Biochemist: How does a nanobody grip a surface where greasy side chains and strand backbone lie among acidic groups? The target is a superoxide dismutase family protein from Bacillales.

Target sequence: MIVTGLLVMAGFTLANTSNVVVEETSKVDSFPYHITTTHLDLYNRNGDVIGVAGLVQMGKHVIVKVEASGLTPGKHGFHVHENPITNGDFTTAGAHFNPTNKKHGHDNPKGAHLGDMPNLVADKDGKVDEAVILEDVSLEKGVRNSILGKSLIIHAKEDDLKTDPSGDSGDRVAGGNIPQ

Starting nanobody: DVQLVESGGGLVQPGGSLRLSCAASGFTFSLLSMGWFRQAPGKEREFIGAINVPGGTKYYAVSEKGRFTISRDNSKNTLYLQMNSLRPEDTAVYYCAAARRISNRVELPEYYDYWGQGTLVTVSS

Folding the sequences together gives this model.
């Protein structure tokens, strides 16, 4: 397929955001899609694949790129949970990944869980296409802050970033397992 | 916890220039995507420009391109807005915003997690 090379050269904002212009640059301004350490499918409660997450280690942080659809418009809590999802049952994922024994939320003075992340934002069509920063975690085996073998969970409602244990973000509506 | 503090607002004559600053603390500055917005009385918050991460690509509202320049200095943890050729219509409270996310929808306020208190710019004779 020849098509992909031309689309990279057209990184200019021709995608109909007509009231915003990009200053020309040779660098991609977002997540480098072709440099992921690992990736996983995201499933809804019916077991349908609704998207993909790509993870890349950047220094002491992991960048989590999410492309998904089928979410209600607005903000959704998004967290690493301590266990893998089993049998399609999101409750098996357990609590947020919290090896440092802190409270929920980056806006909580006693927070945050290592598994805590900014909300995902679903557009008016229920689509997510963005990356969030997961602080101080690792994609290496055998370290205490490793997220390998854990799970990602998308919640029904906005995470308030401060209320224990989940930011009042509601039910678990989608998720997937981070490969070992 | 990210905190943002704007400064540099004030009274300036039409045709004049002003540089706004936004000092950021509470997170690794080089990993914050940051932007400038403004709000005139009775109007919705309006996008001015942003710098995304990690590449530092700059975005501008079409209406403000050429008059306003956004920049950042990672060694000072500071975002800047240089405003030139100011007009009375530029009178507004100017807000710094930041996000721990990477998105190409930088013009939407809901993509920002943290906001400063704002600094007032008045363009008047």
């Amino acid at each position: 397929m020849i098509v992909t090379g031309l689309l990279v050269m057209a990184g200019f904002t021709l995608a109909n955001t007509s009231n915003v212009v990009v200053e020309e640059t040779s660098k991609v301004d977002s997540f480098p899609y072709h440099i992921t350490t690992t990736h996983l499918d995201l499933y809804n409660r019916n077991g349908d694949v609704i998207g993909v997450a790509g993870l890349v280690q950047m220094g002491k942080h992991v960048i989590v790129k999410v492309e998904a659809s089928g979410l209600t418009p607005g903000k959704h809590g998004f967290h690493v949970h301590e266990n893998p999802i089993t049998n399609g049952d999101f409750t098996t994922a357990g609590a947020h990944f919290n090896p440092t024994n802190k409270k929920h939320g980056h806006d909580n003075p006693k927070g945050a869980h290592l598994g805590d992340m900014p909300n995902l934002v679903a557009d008016k069509d229920g689509k997510v296409d963005e990356a969030v920063i997961l602080e101080d975690v690792s994609l290496e085996k055998g370290v205490r802050n490793s997220i390998l073998g854990k799970s990602l969970i998308i919640h029904a409602k906005e995470d308030d970033l401060k209320t224990d244990p989940s930011g009042d973000s509601g039910d678990r509506v989608a998720g997937g397992n981070i490969p070992q | 916890d990210v905190q943002l503090v704007e400064s540099g607002g004030g009274l300036v004559q039409p045709g004049g220039s002003l540089r706004l600053s936004c000092a950021a603390s509470g997170f690794t500055f080089s990993l914050l995507s940051m932007g400038w917005f403004r709000q005139a009385p009775g109007k919705e918050r309006e996008f001015i420009g942003a710098i995304n991460v990690p590449g530092g690509t700059k975005y501008y509202a079409v209406s403000e391109k050429g008059r306003f320049t956004i920049s950042r200095d990672n060694s000072k943890n500071t975002l800047y807005l240089q405003m030139n050729s100011l007009r009375p219509e530029d009178t507004a409270v100017y807000y710094c915003a930041a996000a721990r996310r990477i998105s190409n929808r930088v013009e939407l306020p809901e993509y920002y997690d943290y906001w400063g208190q704002g600094t007032l710019v008045t363009v008047s004779s």

Structural biologist: It must cover the greasy patches without stranding polar groups. All structures and binding outcomes here are computed, not measured. Numbering runs sequentially along each chain, with no antibody scheme. Each trial mutates the incumbent, the best binder so far; the residues it touches are the target's.

Biochemist: What about methionine in place of Asn52 and proline in place of Tyr114?

Structural biologist: Asn52, in CDR2, has no steady partner; Tyr114, in CDR3, grazes the target's His106 and Asp107. Predicted binding is far weaker, with no reliable docking. Proline may distort the loop's base, though neither mutation is isolated.

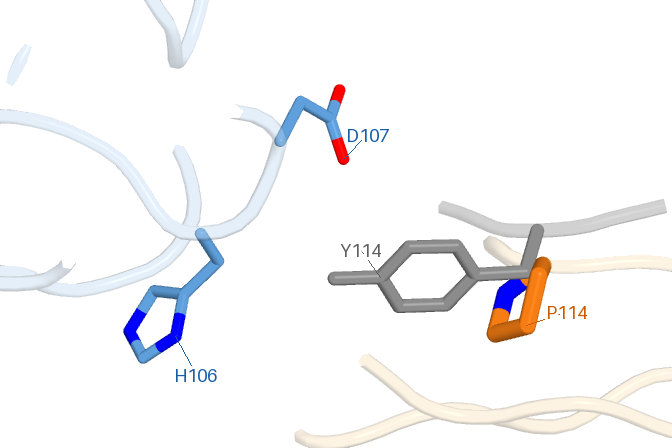
Proline (orange) in place of Tyr114 (gray), with target His106 and Asp107 (blue). In every panel, a dashed line is a polar contact in that particular model; the text follows the consensus of the predictions, so the two can differ.

Biochemist: Glutamine in place of Tyr111, and tryptophan in place of Tyr114?

Structural biologist: Tyr111, in CDR3, rests against target Val121. The calculation disfavors the pair and leaves the complex uncertain. Glutamine probably covers valine less well.

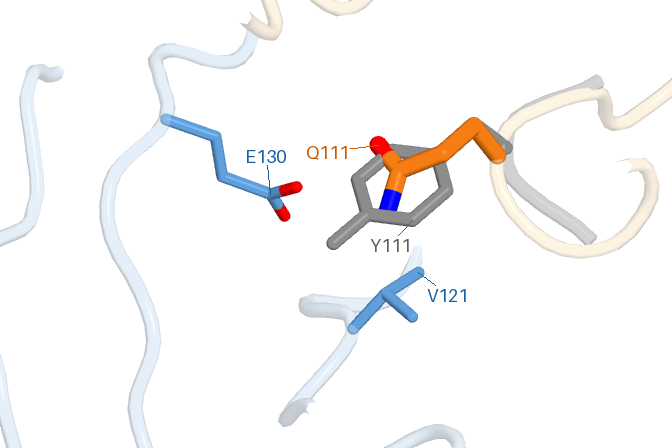
Glutamine in place of Tyr111, with target Val121 and Glu130.

Biochemist: In CDR1, asparagine in place of Phe27 and histidine in place of Leu31?

Structural biologist: Phe27 contacts target Glu135; Leu31 covers His61 and Ile133. Predicted binding is reduced. Histidine hydrogen-bonds to His61 but leaves Ile133, and asparagine finds no steady partner. Elsewhere, a hydrogen bond to target Thr25 appears and one to His106 disappears. Lost hydrophobic contact may outweigh the gains.

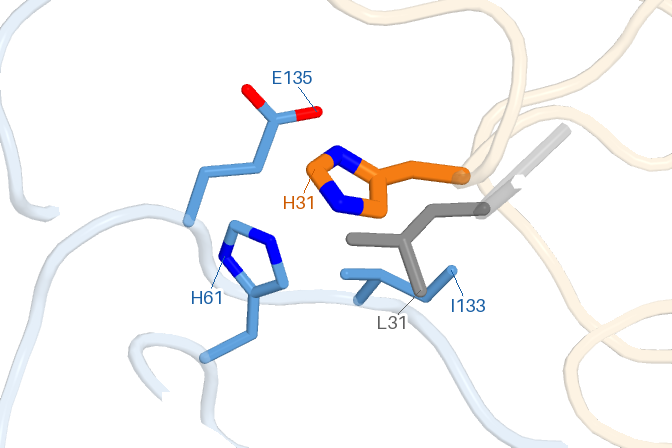
Histidine in place of Leu31, with target His61, Ile133 and Glu135.

Biochemist: Lysine in place of Thr57, and tryptophan in place of Asp113?

Structural biologist: Thr57, in CDR2, skims the target around Val22 and Glu23; Asp113, in CDR3, brushes Pro118. This is predicted to weaken binding greatly. No dependable arrangement emerges, perhaps because the larger side chains do not fit.

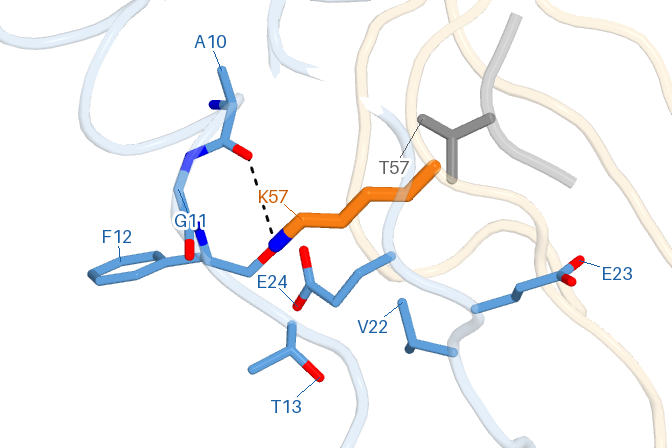
Lysine in place of Thr57, with target Phe12, Val22 and Glu23.

Biochemist: Serine in place of Asn52, with phenylalanine in place of Tyr114?

Structural biologist: Both originals have little or no target contact, yet predicted binding is weaker and the placement uncertain. The contacts do not explain it.

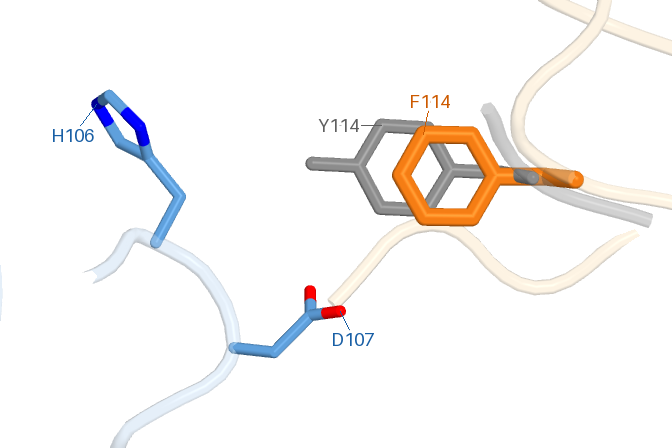
Phenylalanine in place of Tyr114, with target His106 and Asp107.

Biochemist: Alanine in place of Arg101, with tryptophan in place of Tyr114?

Structural biologist: Arg101, in CDR3, forms a salt bridge with target Glu130 and hydrogen-bonds to Asn119's backbone. The pair is strongly disfavored, without a settled complex. Alanine can make neither interaction, though tryptophan may contribute.

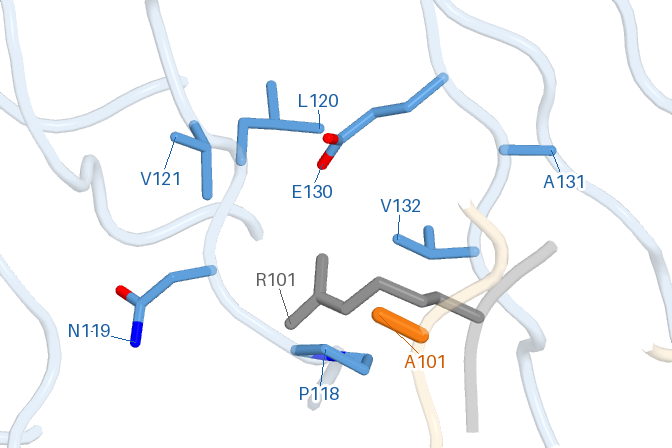
Alanine in place of Arg101, with target Asn119 and Glu130.

Biochemist: Also in CDR3, methionine in place of Ile102 and serine in place of Arg105?

Structural biologist: Ile102 nestles against target Ser30, Ile63 and Ala131, pairing backbones with Ala131; Arg105 touches Thr17. Predicted binding is reduced, and the geometry unclear. Branched isoleucine may suit strand pairing better, or serine may be too short.

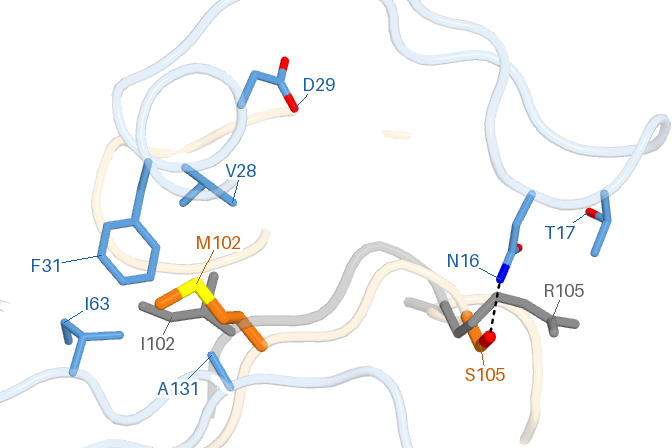
Methionine in place of Ile102 and serine in place of Arg105, with target Thr17, Ile63 and Ala131.

Biochemist: Lysine in place of Gly55, and tryptophan in place of Tyr111?

Structural biologist: Gly55, in CDR2, grazes the target loop around Val28; Tyr111 covers Val121. Predicted binding is essentially unchanged, so the incumbent stays. Lysine makes only glancing contact, while tryptophan still covers Val121, suggesting either ring serves.

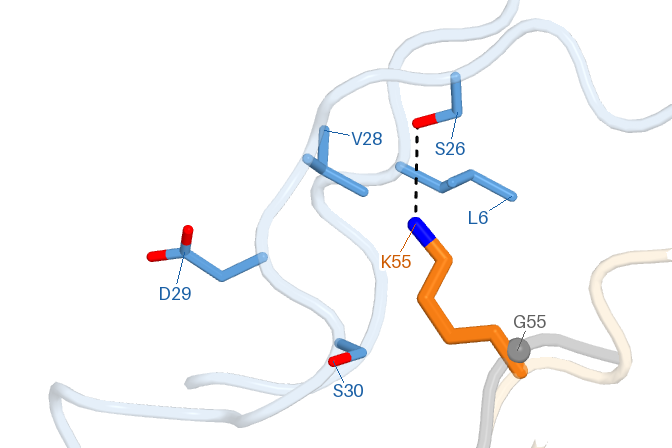
Lysine in place of Gly55, with target Ser26 and Val28.

Biochemist: Leucine in place of Tyr59, and phenylalanine in place of Asp113?

Structural biologist: Tyr59, in CDR2, lies across the target strand's Val20 and Val22; Asp113 is peripheral. Predicted binding falls sharply. With no trustworthy complex, the contacts cannot say which mutation matters.

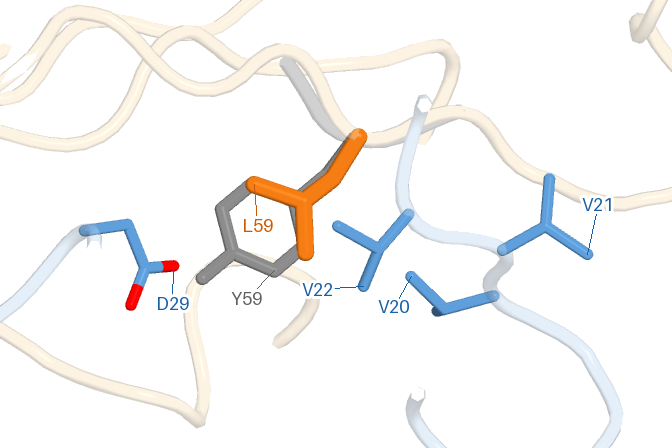
Leucine in place of Tyr59, overlaid on the earlier design's pose, with target Val20 and Val22.

Biochemist: Leucine in place of Arg100, alone?

Structural biologist: This CDR3 arginine hydrogen-bonds to target His106, touches Pro118, pairs backbones with Ile133 and forms a salt bridge with Glu135. Leucine is predicted to weaken binding. Docking is unreliable, but the missing positive charge is a plausible cause.

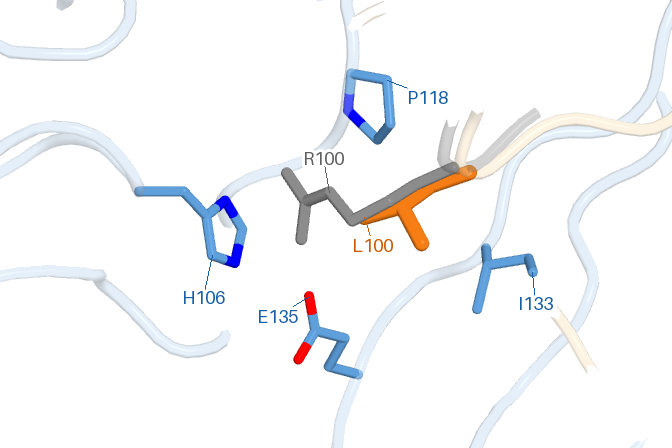
Leucine in place of Arg100, with target His106, Ile133 and Glu135.

Biochemist: Lysine in place of Arg100, with aspartate in place of Glu107?

Structural biologist: Arg100 has those same partners; Glu107, in CDR3, touches target Val20. Predicted binding is stronger, making this the incumbent. Lysine gives up His106 and Pro118 but keeps the backbone bond and salt bridge, lying along Ile133 and Glu135. Aspartate still touches Val20. Lysine may fit that strand more snugly, though either mutation could be responsible.

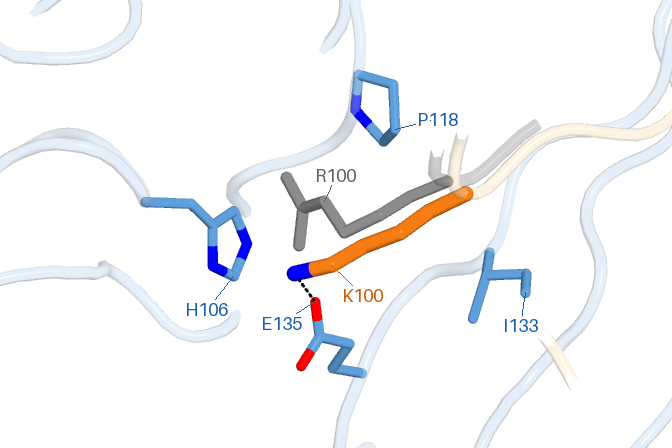
Lysine in place of Arg100, with target His106, Ile133 and Glu135.

Biochemist: Asparagine in place of Lys58, and serine in place of Asp113?

Structural biologist: Lys58, in CDR2, leans on target Glu23 and pairs with its backbone; Asp113 brushes Lys75 and Pro118. The calculation disfavors this. The backbone bond survives, but the Glu23 packing goes, serine has no steady partner, and binder Ile102 leaves Phe31. Lysine's length and charge may suit the glutamate better.

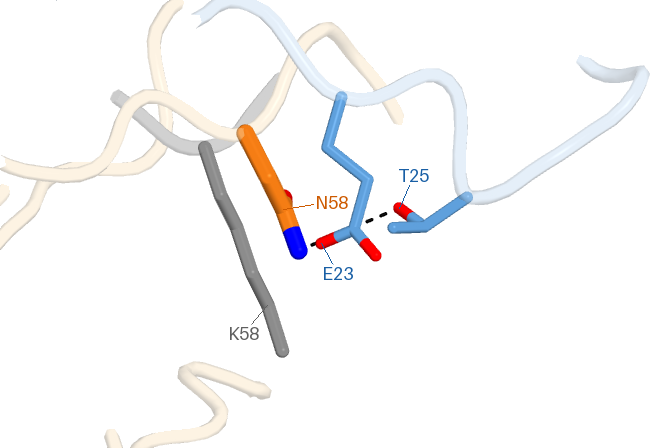
Asparagine in place of Lys58, with target Glu23 and Thr25.

Biochemist: Serine in place of Arg101?

Structural biologist: Arg101 still holds target Asn119 and Glu130, and also touches Val132. Predicted binding is much weaker, with no convincing placement. This isolates the arginine, whose reach and charge probably anchor the loop.

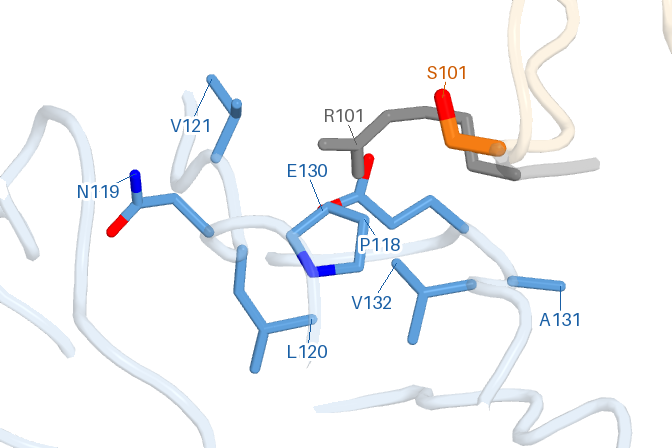
Serine in place of Arg101, with target Asn119, Glu130 and Val132.

Biochemist: Arginine in place of Asn104?

Structural biologist: Asn104, in CDR3, has no lasting contact. Predicted binding is improved, and the mutation is kept. Arginine reaches target Phe12 and forms a salt bridge with Asp129, apparently outweighing binder Ile102's lost contact with Phe31.

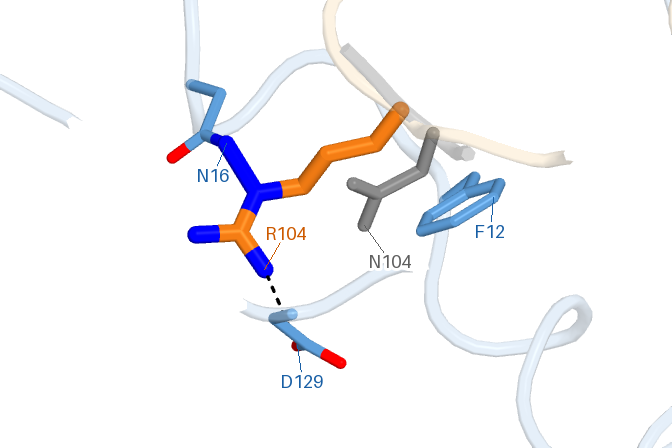
Arginine in place of Asn104, with target Phe12 and Asp129.

Biochemist: Tyrosine in place of Phe27, and glycine in place of Asn52?

Structural biologist: Phe27 now covers target His61, Ile133 and Glu135; Asn52 remains unpartnered. The calculation heavily disfavors the pair. Tyrosine retains only Glu135 and glycine adds no contact, although binder Ile102 regains Phe31. The hydroxyl may suit this patch poorly, or glycine may loosen CDR2.

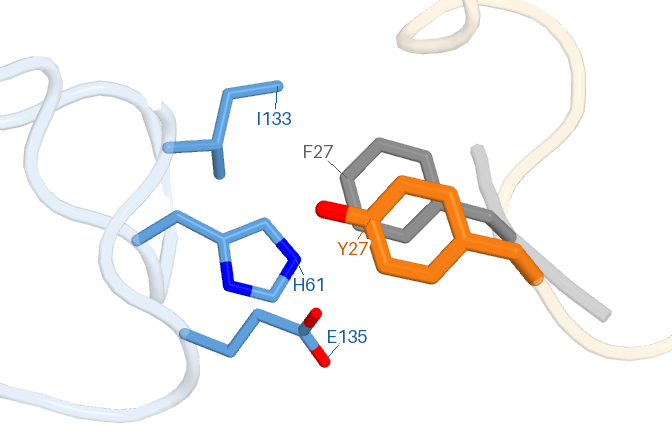
Tyrosine in place of Phe27, with target His61, Ile133 and Glu135.

Biochemist: Leucine in place of Arg105, and aspartate in place of Tyr111?

Structural biologist: Arg105 now touches target Asn16; Tyr111 still covers Val121. Predicted binding is greatly reduced and the complex unresolved. A charge beside valine is probably costly, though losing arginine may matter too.

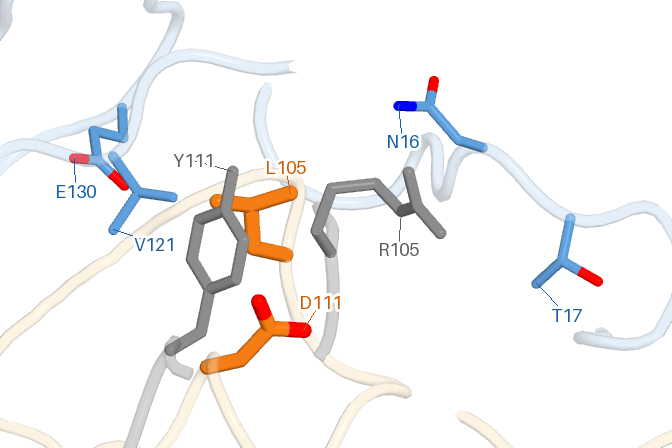
Leucine in place of Arg105 and aspartate in place of Tyr111, with target Asn16 and Val121.

Biochemist: Leucine in place of Tyr59, with tyrosine in place of Glu110?

Structural biologist: Tyr59 contacts target Phe12, Val20 and Val22; Glu110, in CDR3, skims Lys75 and Val121. Predicted binding is about level, so neither is kept. Leucine retains both valines, and the new tyrosine settles against Lys75 and Val121. A gain may offset a loss, or leucine is tolerated and phenylalanine at binder position 113 caused the earlier drop.

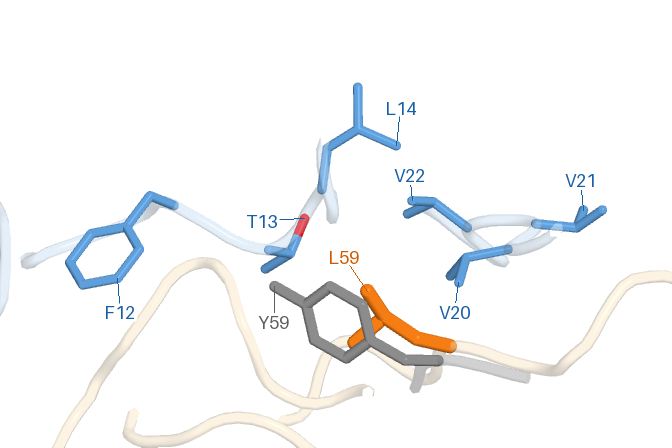
Leucine in place of Tyr59, with target Phe12, Val20 and Val22.

Biochemist: Proline in place of Val53, and isoleucine in place of Glu110?

Structural biologist: Val53, in CDR2, lacks a steady partner, and Glu110 only skims its neighbors. This is predicted to strengthen binding and becomes the incumbent. Isoleucine presses against target Lys75 and Val121. The new proline grazes Phe31, which binder Pro54 now covers, while binder Ile102 loses its packing against Ala131. Added nonpolar contact in either loop could explain the gain.

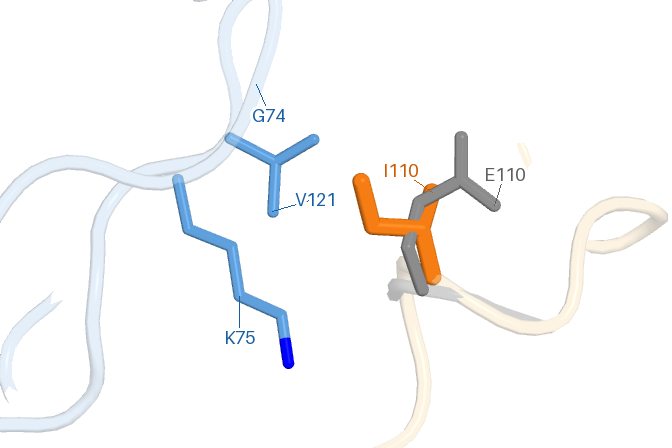
Isoleucine in place of Glu110, with target Lys75 and Val121.

Biochemist: Which design is best overall?

Structural biologist: This incumbent, carrying Pro53, Lys100, Arg104, Asp107 and Ile110. Its predicted binding is far stronger than the start's, with a confidently modeled interface.

Final sequence: DVQLVESGGGLVQPGGSLRLSCAASGFTFSLLSMGWFRQAPGKEREFIGAINPPGGTKYYAVSEKGRFTISRDNSKNTLYLQMNSLRPEDTAVYYCAAAKRISRRVDLPIYYDYWGQGTLVTVSS

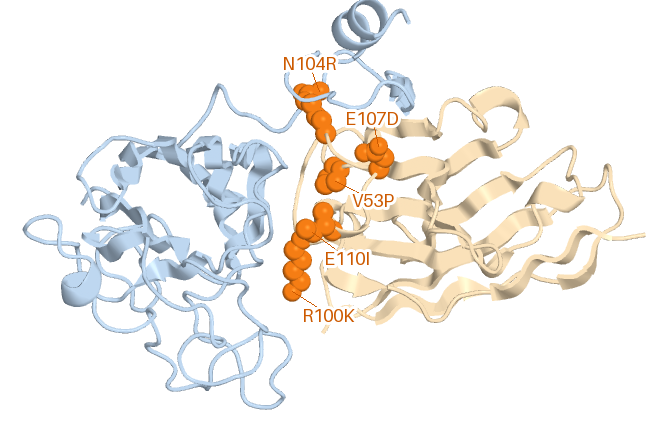
The final complex, with the target pale blue, the binder pale orange and side chains that differ from the start as orange spheres.

Biochemist: What does this target want from a binder?

Structural biologist: The predictions favor backbone pairing along two stretches: binder Lys58, Tyr60 and Val62 with target Glu23, Val21 and Asn19, and binder Lys100 and Ile102 with target Ile133 and Ala131.

They also favor long, positive CDR3 side chains facing the target's acids: Lys100 to Glu135, Arg101 to Glu130 and, in the final model, Arg105 to Asp123. Arg104 is favored on introduction, although its Asp129 bridge is not among the final contacts.

Nonpolar cover completes the site: binder Phe27 over target His61 and Ile133, Pro54 on Phe31, Phe47 and Tyr59 on Val20, and Ile110 plus a ring at 111 on Val121.

The calculations argue against removing the charge at binder positions 100 or 101. Less certainly, because those mutations come in pairs, they disfavor more polar residues at 27 or 111, bulk at 113, and replacing Asn52 or Tyr114.